Designing an antibody against TsaE

How can an antibody hold a surface that mixes exposed phenylalanines and prolines with charged side chains? Covering the oily groups is favorable, but polar groups buried along with them need partners to replace the water they lose. This site belongs to TsaE, a tRNA threonylcarbamoyladenosine biosynthesis protein from the Bacteroidota/Chlorobiota group. All structures and binding effects here come from a computer model, and none is measured.

Target sequence: MKLGKFTTKNQKETYDLGFRFADELKPGNVVALFGDLGAGKTEFIKGICAYFKVDELVNSPTFTIMNQYIGELDENEIPILHIDLYRIKKSSELKEIGFDEIIFSNDSIKLVEWADKAFGVLPPDTYSINISFKKNNENERIITID

Starting antibody Fv: VH: QVQLVQSGAEVKKPGASVKVSCKASGYTFTNYGMHWVRQAPGQGLEYMGWINPGSGNTNYAQKFQGRVTMTRDTSISTVYMEVRRLRSDDTAVYYCATDLHLRMVWGQGTLVTVSS VL: DIVMTQSPSSLSASVGDRVTITCRASQNIGSYLHWYQHEPGKAPKLLIYAASRLLGGVTSRFSGSGSGTDFTLTISTLQPEDFATYYCLQVLDPPLTFGGGTKVDIK

A model of the two together, with the target as the first chain:
Amino acid sequence: MKLGKFTTKNQKETYDLGFRFADELKPGNVVALFGDLGAGKTEFIKGICAYFKVDELVNSPTFTIMNQYIGELDENEIPILHIDLYRIKKSSELKEIGFDEIIFSNDSIKLVEWADKAFGVLPPDTYSINISFKKNNENERIITID
Amino acid sequence: QVQLVQSGAEVKKPGASVKVSCKASGYTFTNYGMHWVRQAPGQGLEYMGWINPGSGNTNYAQKFQGRVTMTRDTSISTVYMEVRRLRSDDTAVYYCATDLHLRMVWGQGTLVTVSS
Amino acid sequence: DIVMTQSPSSLSASVGDRVTITCRASQNIGSYLHWYQHEPGKAPKLLIYAASRLLGGVTSRFSGSGSGTDFTLTISTLQPEDFATYYCLQVLDPPLTFGGGTKVDIK
Repeated sequence: MKLGKFTTKNQKETYDLGFRFADELKPGNVVALFGDLGAGKTEFIKGICAYFKVDELVNSPTFTIMNQYIGELDENEIPILHIDLYRIKKSSELKEIGFDEIIFSNDSIKLVEWADKAFGVLPPDTYSINISFKKNNENERIITID
Repeated sequence: QVQLVQSGAEVKKPGASVKVSCKASGYTFTNYGMHWVRQAPGQGLEYMGWINPGSGNTNYAQKFQGRVTMTRDTSISTVYMEVRRLRSDDTAVYYCATDLHLRMVWGQGTLVTVSS
Repeated sequence: DIVMTQSPSSLSASVGDRVTITCRASQNIGSYLHWYQHEPGKAPKLLIYAASRLLGGVTSRFSGSGSGTDFTLTISTLQPEDFATYYCLQVLDPPLTFGGGTKVDIK
């Protein structure tokens, strides 16, 4: 898939873009998601999870900080760790939850919402997804995949 | 082609201020922290602080608290670092660096010379 | 601020030597420590991230170990291009803090 800048017209297109992007992902990869509340980060994540055939209900783990889903790639189970850092106030709290052990694991795909809270501690090959509202269009999003 | 381009060298007198700019290109400016590090002649690397370009939040090393201000202009992808009440021991090369997922890309450096 | 104590401050070594450099953090930083190589006139180069993980494209002569408060960088067989100053950097809490550096000189 070609990375770069995309415009989506609705939630379905944002979901579909997440599904298409997921083809780039392998165990060990990290996806960092940026954007304001309601921009579509979780909808993009739902698309990723659908690519990996996740059966669980995919919701942002804002209060629990992390959910684990079981995905499938090439007939093998893979853990998908869905992490929401919205409530993290200090970077030292990342140590308390064992974030370094989680984020550097080689056997899982990590999907990190509010990744600006994990500034400077993400692996070098992390994908960055920025989702923003298109000015004067409440349904459209500008999505940048780096 | 991630690139950080800093403003040019400056010569200042003690007591003055200096403001160094750092313009970013080739990546999403607001997604990555911008750090400032200096190196005085014959000395090691000294961390000064950072700014989150998305939020504008800053954190300064204790030594620089009260003398350093970091700001940004997201419309031109530029961070500014100002040191006030300059002393001769502030003579150094000042670097900006973005953390791009731990692969830090560094600016070319800005020499600030403080002399009477 | 988290204080990083790096030792030795300098050492002399010959090509082929094994070199060991240590850092100690003033508090538990887990594995949030990086090792940089710095040559004057160039930007610092990341070698090891997260205490022990070798950055892609960096020679396997470099290795890192440790967690918590005590960390070690090892150069297994020193080469001519390895004569530089090495820094540890803690990345757990801003402000980030460098160790004092270790200058590796030719003997």

Numbering runs sequentially along each chain. Antibody residues are marked HC (heavy chain) or LC (light chain), and unmarked residues belong to the target. Each design makes one or more swaps in the template, the best design so far.

Problem: HC Leu102 rests against Gly120, Leu122 and Pro123, while HC Arg103 lies on Pro124 and hydrogen-bonds to its backbone. Should HC L102G + R103L go into affinity maturation?

Solution: No; predicted binding falls sharply. The model cannot place this antibody reliably, so the new contacts are unknown and neither swap can be singled out.

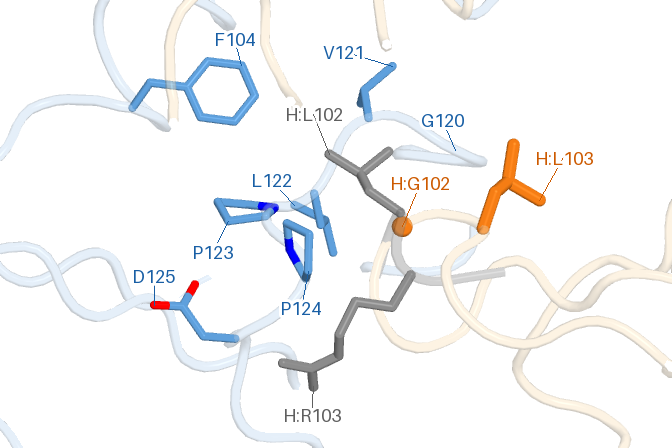
HC L102G + R103L beside target residues Gly120 to Pro124, with old side chains gray, new ones orange and the target blue. In every panel, a dashed line is a polar contact in that particular model; some don't hold up in repeat predictions, and the text doesn't count them.

Problem: HC His101 touches Pro124 and Thr126 and hydrogen-bonds to Ser128. LC Tyr32 contacts Asp100 and Val121 and bonds to the Asp100 backbone. Does HC H101Q + LC Y32F help, hurt or do neither?

Solution: It hurts badly in the prediction, leaving no dependable pose. Disturbing two hydrogen bonds at once may be too much for this template.

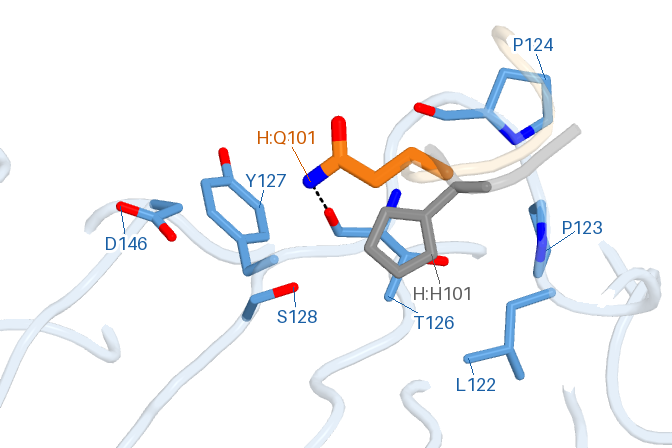
HC H101Q with target Pro124, Thr126 and Ser128.

Problem: HC Leu102 covers Gly120, Leu122 and Pro123, and LC Gly30 grazes Lys95 and Asp100. Would HC L102G + LC G30S lose grip?

Solution: No, its modelled grip stays about the same, and the template stands. The glycine makes no lasting contact and the serine still only grazes, but HC His101 now reaches Leu122. The leucine seems dispensable, which casts suspicion on HC R103L in the first design.

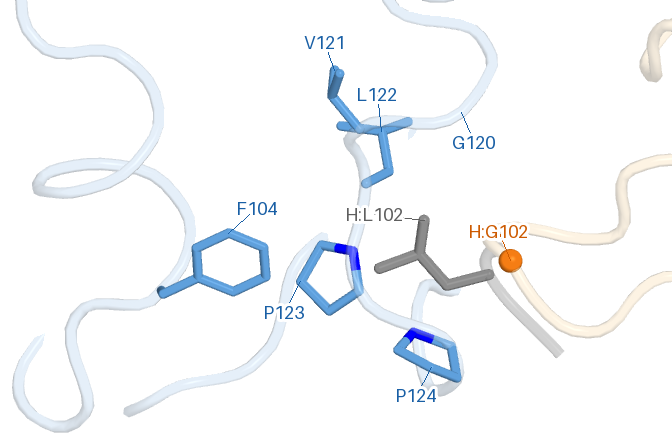
HC L102G with target Gly120, Leu122 and Pro123.

Problem: HC Asn57 has no regular contact, LC Tyr32 bonds to the Asp100 backbone, and LC Pro94 brushes Ser91. Is HC N57E + LC Y32F + LC P94L an upgrade?

Solution: Yes, it is a predicted upgrade and becomes the template. LC Phe32 gives up the hydrogen bond but sits against Leu94, Lys95, Asp100 and Val121. LC Leu94 reaches Phe119, while HC Glu57 stays clear of the target. Wider nonpolar contact plausibly outweighs the lost bond, though the swaps share the credit.

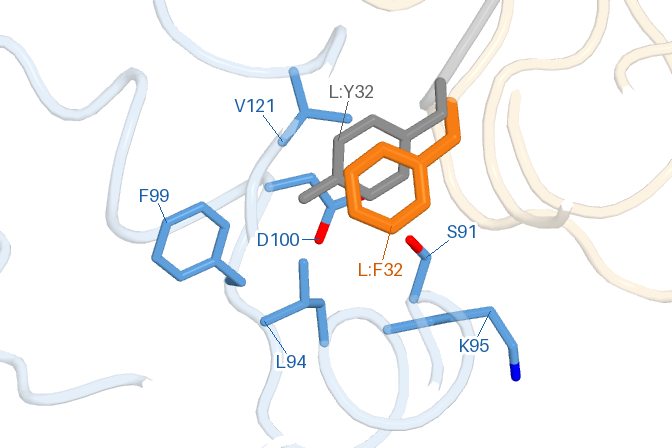
LC Y32F among target Leu94, Lys95, Asp100 and Val121.

Problem: HC Asp99 lies against Phe119 and Gly120, LC Tyr49 against Phe104 and Pro124, and LC Leu94 against Phe119. Does HC D99S + LC Y49H + LC L94R lose affinity?

Solution: Yes, much predicted affinity is lost, and no trustworthy pose emerges. All three positions face nonpolar surface, which a smaller ring or a bulky charge may suit poorly.

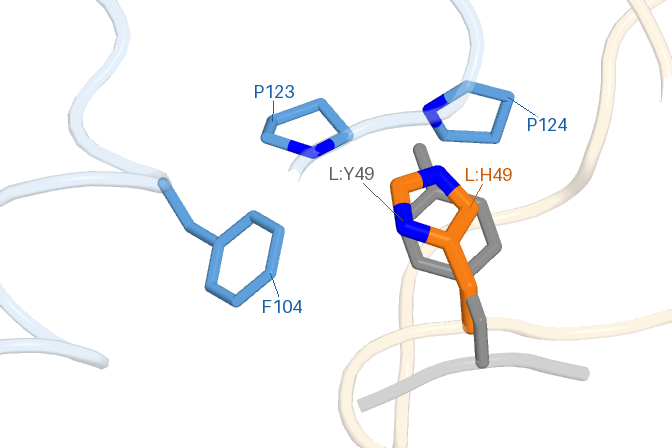
LC Y49H with target Phe104, Pro123 and Pro124.

Problem: HC Leu100, in the third heavy-chain loop, makes no consistent target contact. Should HC L100K go into affinity maturation?

Solution: Yes; it is predicted to boost binding and becomes the template. The lysine forms a salt bridge with Asp146 and a hydrogen bond to Ser128, and its long, positive side chain probably explains the gain. HC His101 trades Thr126 and Ser128 for the Pro124 backbone, and HC Arg103 bonds to the Gly120 backbone.

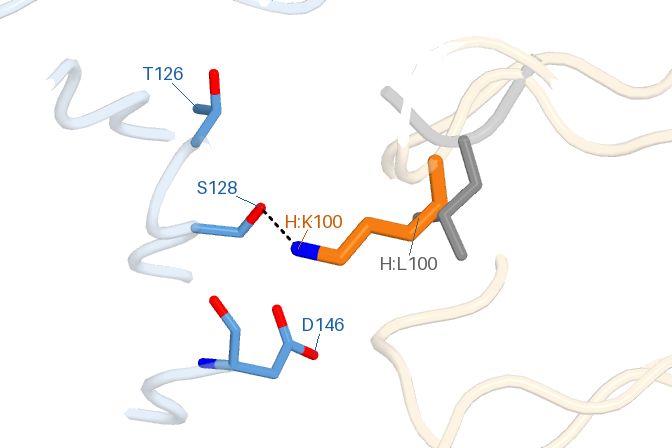
HC L100K with target Thr126, Ser128 and Asp146.

Problem: Two framework-side contacts meet the same proline: LC Tyr49 covers Phe104 and Pro124, and LC Leu55 also touches Pro124. Does LC Y49L + L55I help, hurt or do neither?

Solution: It hurts predicted binding severely. LC Leu49 keeps both partners, but LC Ile55 hardly reaches Pro124, and HC Leu102 loses that proline. A flat aromatic ring may fit here better than a branched chain, although the swaps are not separated.

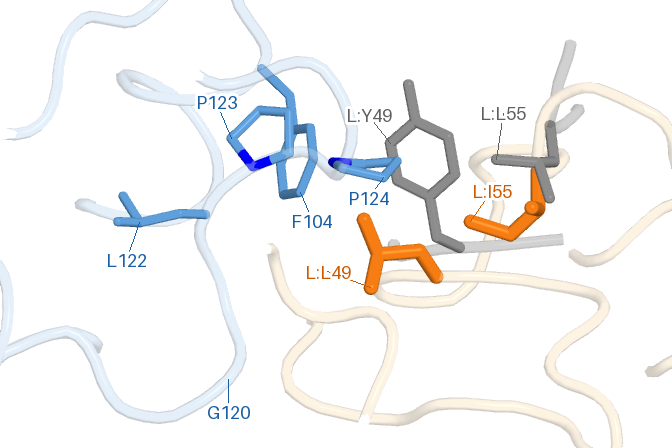
LC Y49L + L55I with target Phe104, Pro123 and Pro124.

Problem: HC Asn31 touches Phe34 and hydrogen-bonds to Asn130. LC Ser31 bonds to Asp100 through both backbone and side chain. Would HC N31V + LC S31D lose grip?

Solution: Yes, its modelled grip loosens. The valine touches Phe34 and Asn130 without a hydrogen bond. The aspartate keeps only the backbone bond and brings negative charge close to Asp100. Repulsion and the lost bonds could both contribute.

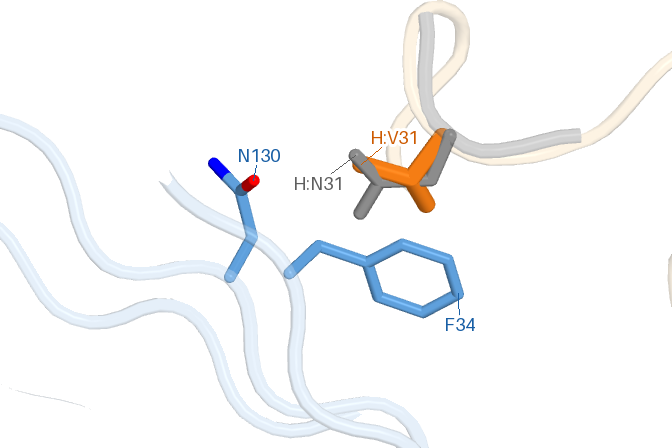
HC N31V with target Phe34 and Asn130.

Problem: LC Leu55 rests on Pro124. Is LC L55A an upgrade?

Solution: No, it is a sideways move in the prediction, and the template stays. Alanine loses the proline contact, and HC Arg103 loses its bond to Gly120, at little apparent cost. This points toward LC Y49L in the earlier pair, though isoleucine could cause trouble of its own.

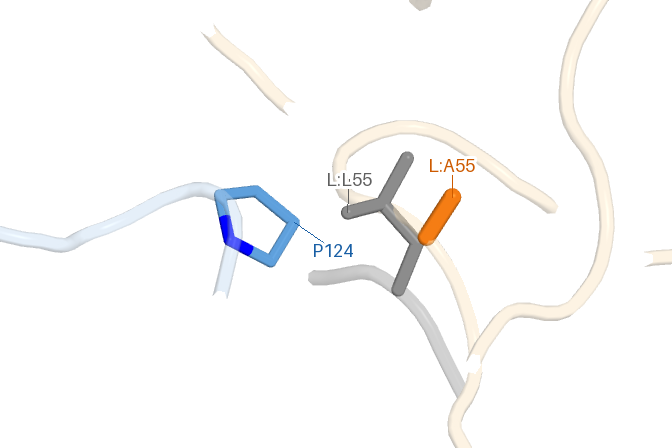
LC L55A with target Pro124.

Problem: LC Gly30 skims Lys95 and Asp100, and LC Val91 just reaches Val121. Does LC G30S + V91P lose affinity?

Solution: No, it gains predicted affinity and becomes the template. Both new residues touch the target only lightly, so their own contacts explain little. LC Phe32 exchanges Lys95 for Phe99, and HC Trp50 and HC Asp99 meet Phe119. Proline may reshape its loop and reseat the antibody.

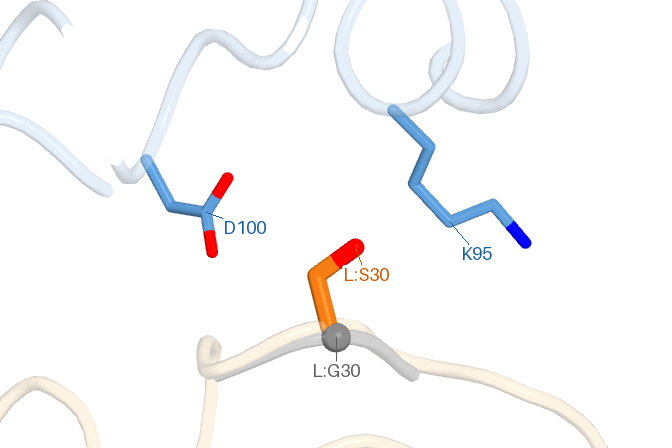
LC G30S with target Lys95 and Asp100.

Problem: HC His101 now bonds to the Pro124 backbone, and HC Leu102 contacts Val121 and Pro124. Should HC H101Q + L102G go into affinity maturation?

Solution: Yes; modelled binding improves, and this becomes the template. Both residues make only glancing contact, but HC Lys100 adds a bond to the Asp146 backbone, LC Tyr49 reaches Pro123, and LC Ser30 meets Asp100. A slimmer loop may let these residues settle closer. Each swap appeared earlier in a poor design, so context evidently matters.

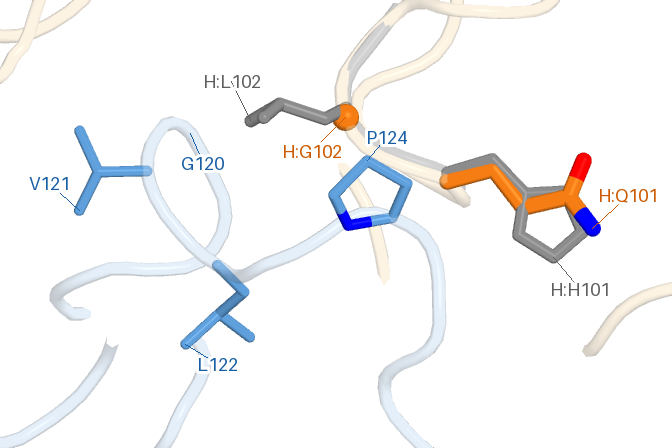
HC H101Q + L102G with target Val121, Leu122 and Pro124.

Problem: HC Asp99 sits against Phe119 and Gly120, and the LC Asn28 backbone bonds to Lys95. Does HC D99I + LC N28Q help, hurt or do neither?

Solution: It hurts greatly in the model. The glutamine keeps the backbone bond, but isoleucine pulls away from both partners. Despite new bonds elsewhere, HC Tyr32 loses packing with Phe119 and Ser128, and HC Thr28 loses a bond to Asp146. The aspartate is the likelier loss, perhaps because it supports the loop's shape.

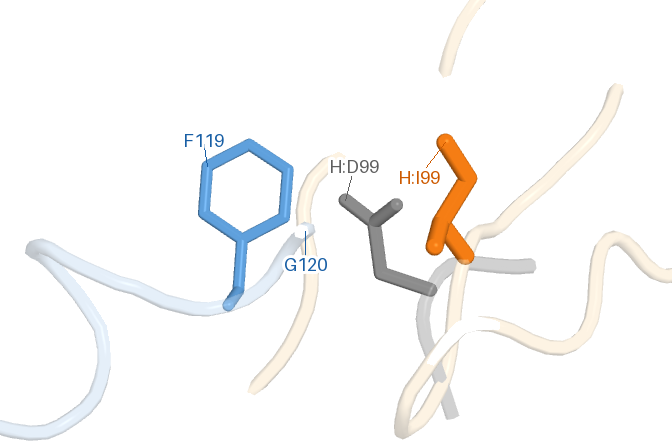
HC D99I with target Phe119 and Gly120.

Problem: HC Asp99 contacts Phe119 and Gly120, HC Gly102 grazes Leu122 and Pro124, and LC Phe32 nestles among Phe99, Asp100, Phe104 and Val121. Would HC D99T + HC G102R + LC F32M lose grip?

Solution: Yes, its predicted grip loosens drastically, with no reliable pose. Crowding by arginine, loss of the ring or loss of the aspartate could each be responsible.

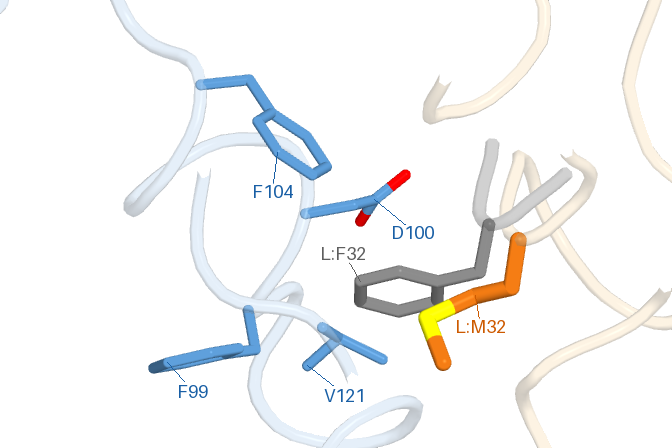
LC F32M laid onto the template's pose, with target Phe99, Asp100, Phe104 and Val121.

Problem: LC Ala50 lies against Phe104. Is LC A50E an upgrade?

Solution: No, it is a predicted downgrade. Glutamate still touches Phe104 but places its charge near Asp100, and LC Phe32 slips off Phe104. As with LC S31D, repulsion is a likely cause.

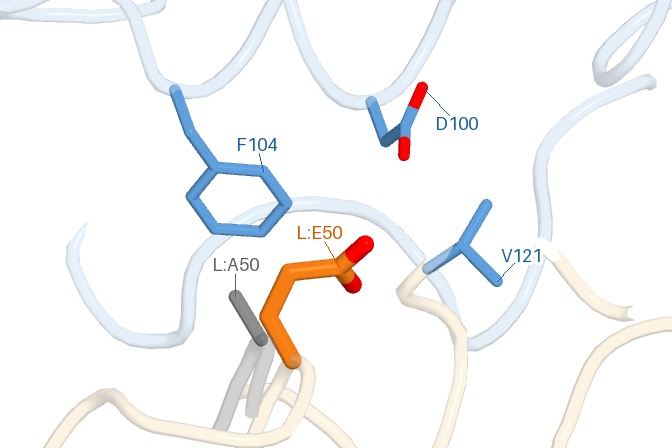
LC A50E with target Asp100, Phe104 and Val121.

Problem: LC Arg53 leans on Phe104 and hydrogen-bonds to its backbone and to Asn106. Does LC R53L lose affinity?

Solution: No, predicted affinity is about the same, and the template is unchanged. Leucine keeps the Phe104 contact and drops both bonds, suggesting that covering the ring is enough here.

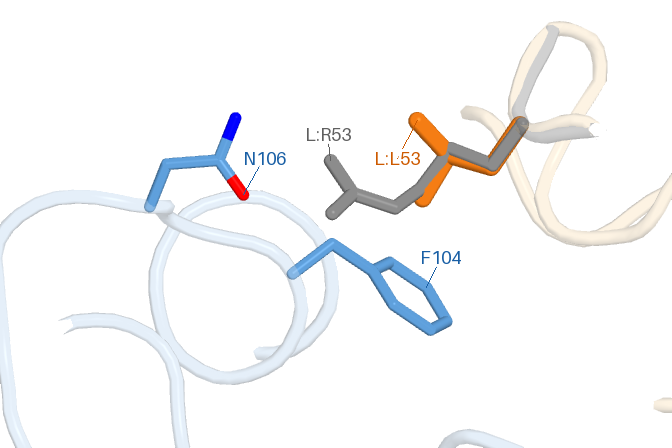
LC R53L with target Phe104 and Asn106.

Problem: HC Asn31 touches Phe34 and Asn130, LC Phe32 contacts Phe99, Asp100, Phe104 and Val121, and LC Arg53 engages Phe104 and Asn106. Should HC N31G + LC F32H + LC R53D go into affinity maturation?

Solution: No; predicted binding collapses, and the pose is uncertain. Two swaps make the cover over Phe104 more polar while the third removes a side chain, and their effects cannot be separated.

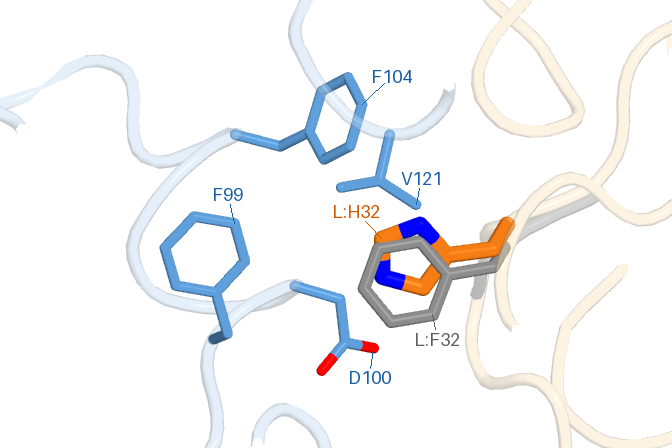
LC F32H with target Phe99, Asp100, Phe104 and Val121.

The best design overall carries HC N57E + L100K + H101Q + L102G and LC G30S + Y32F + V91P + P94L. Its interface is modelled with confidence, and its predicted binding is far better than at the start.

Final sequence: VH: QVQLVQSGAEVKKPGASVKVSCKASGYTFTNYGMHWVRQAPGQGLEYMGWINPGSGETNYAQKFQGRVTMTRDTSISTVYMEVRRLRSDDTAVYYCATDKQGRMVWGQGTLVTVSS VL: DIVMTQSPSSLSASVGDRVTITCRASQNISSFLHWYQHEPGKAPKLLIYAASRLLGGVTSRFSGSGSGTDFTLTISTLQPEDFATYYCLQPLDLPLTFGGGTKVDIK

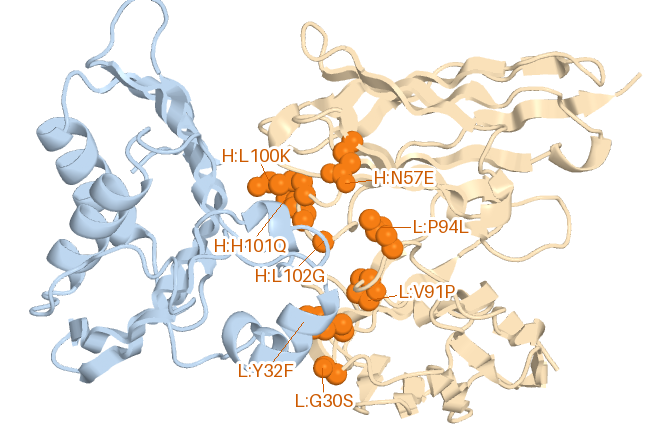
The whole final complex, with the target pale blue, the antibody pale orange and side chains that differ from the start as orange spheres.

What does this target want? The predictions favor aromatic cover for its nonpolar patch: LC Phe32 against Phe99, Phe104 and Val121, and LC Tyr49 across Phe104, Pro123 and Pro124. They favor complementary partners for its acids, with HC Lys100 at Asp146 and the hydroxyl of LC Ser31 at Asp100. The lysine is the clearest lesson, since it improves the prediction on its own.

They also favor keeping HC Asp99, HC Arg103 and HC Asn31, although these change only alongside other swaps. HC position 102 can be as small as glycine, LC position 55 accepts alanine, and LC position 53 accepts leucine. The changes to avoid are added negative charge near Asp100 and, less certainly, replacing the tyrosine or phenylalanine rings over Phe104.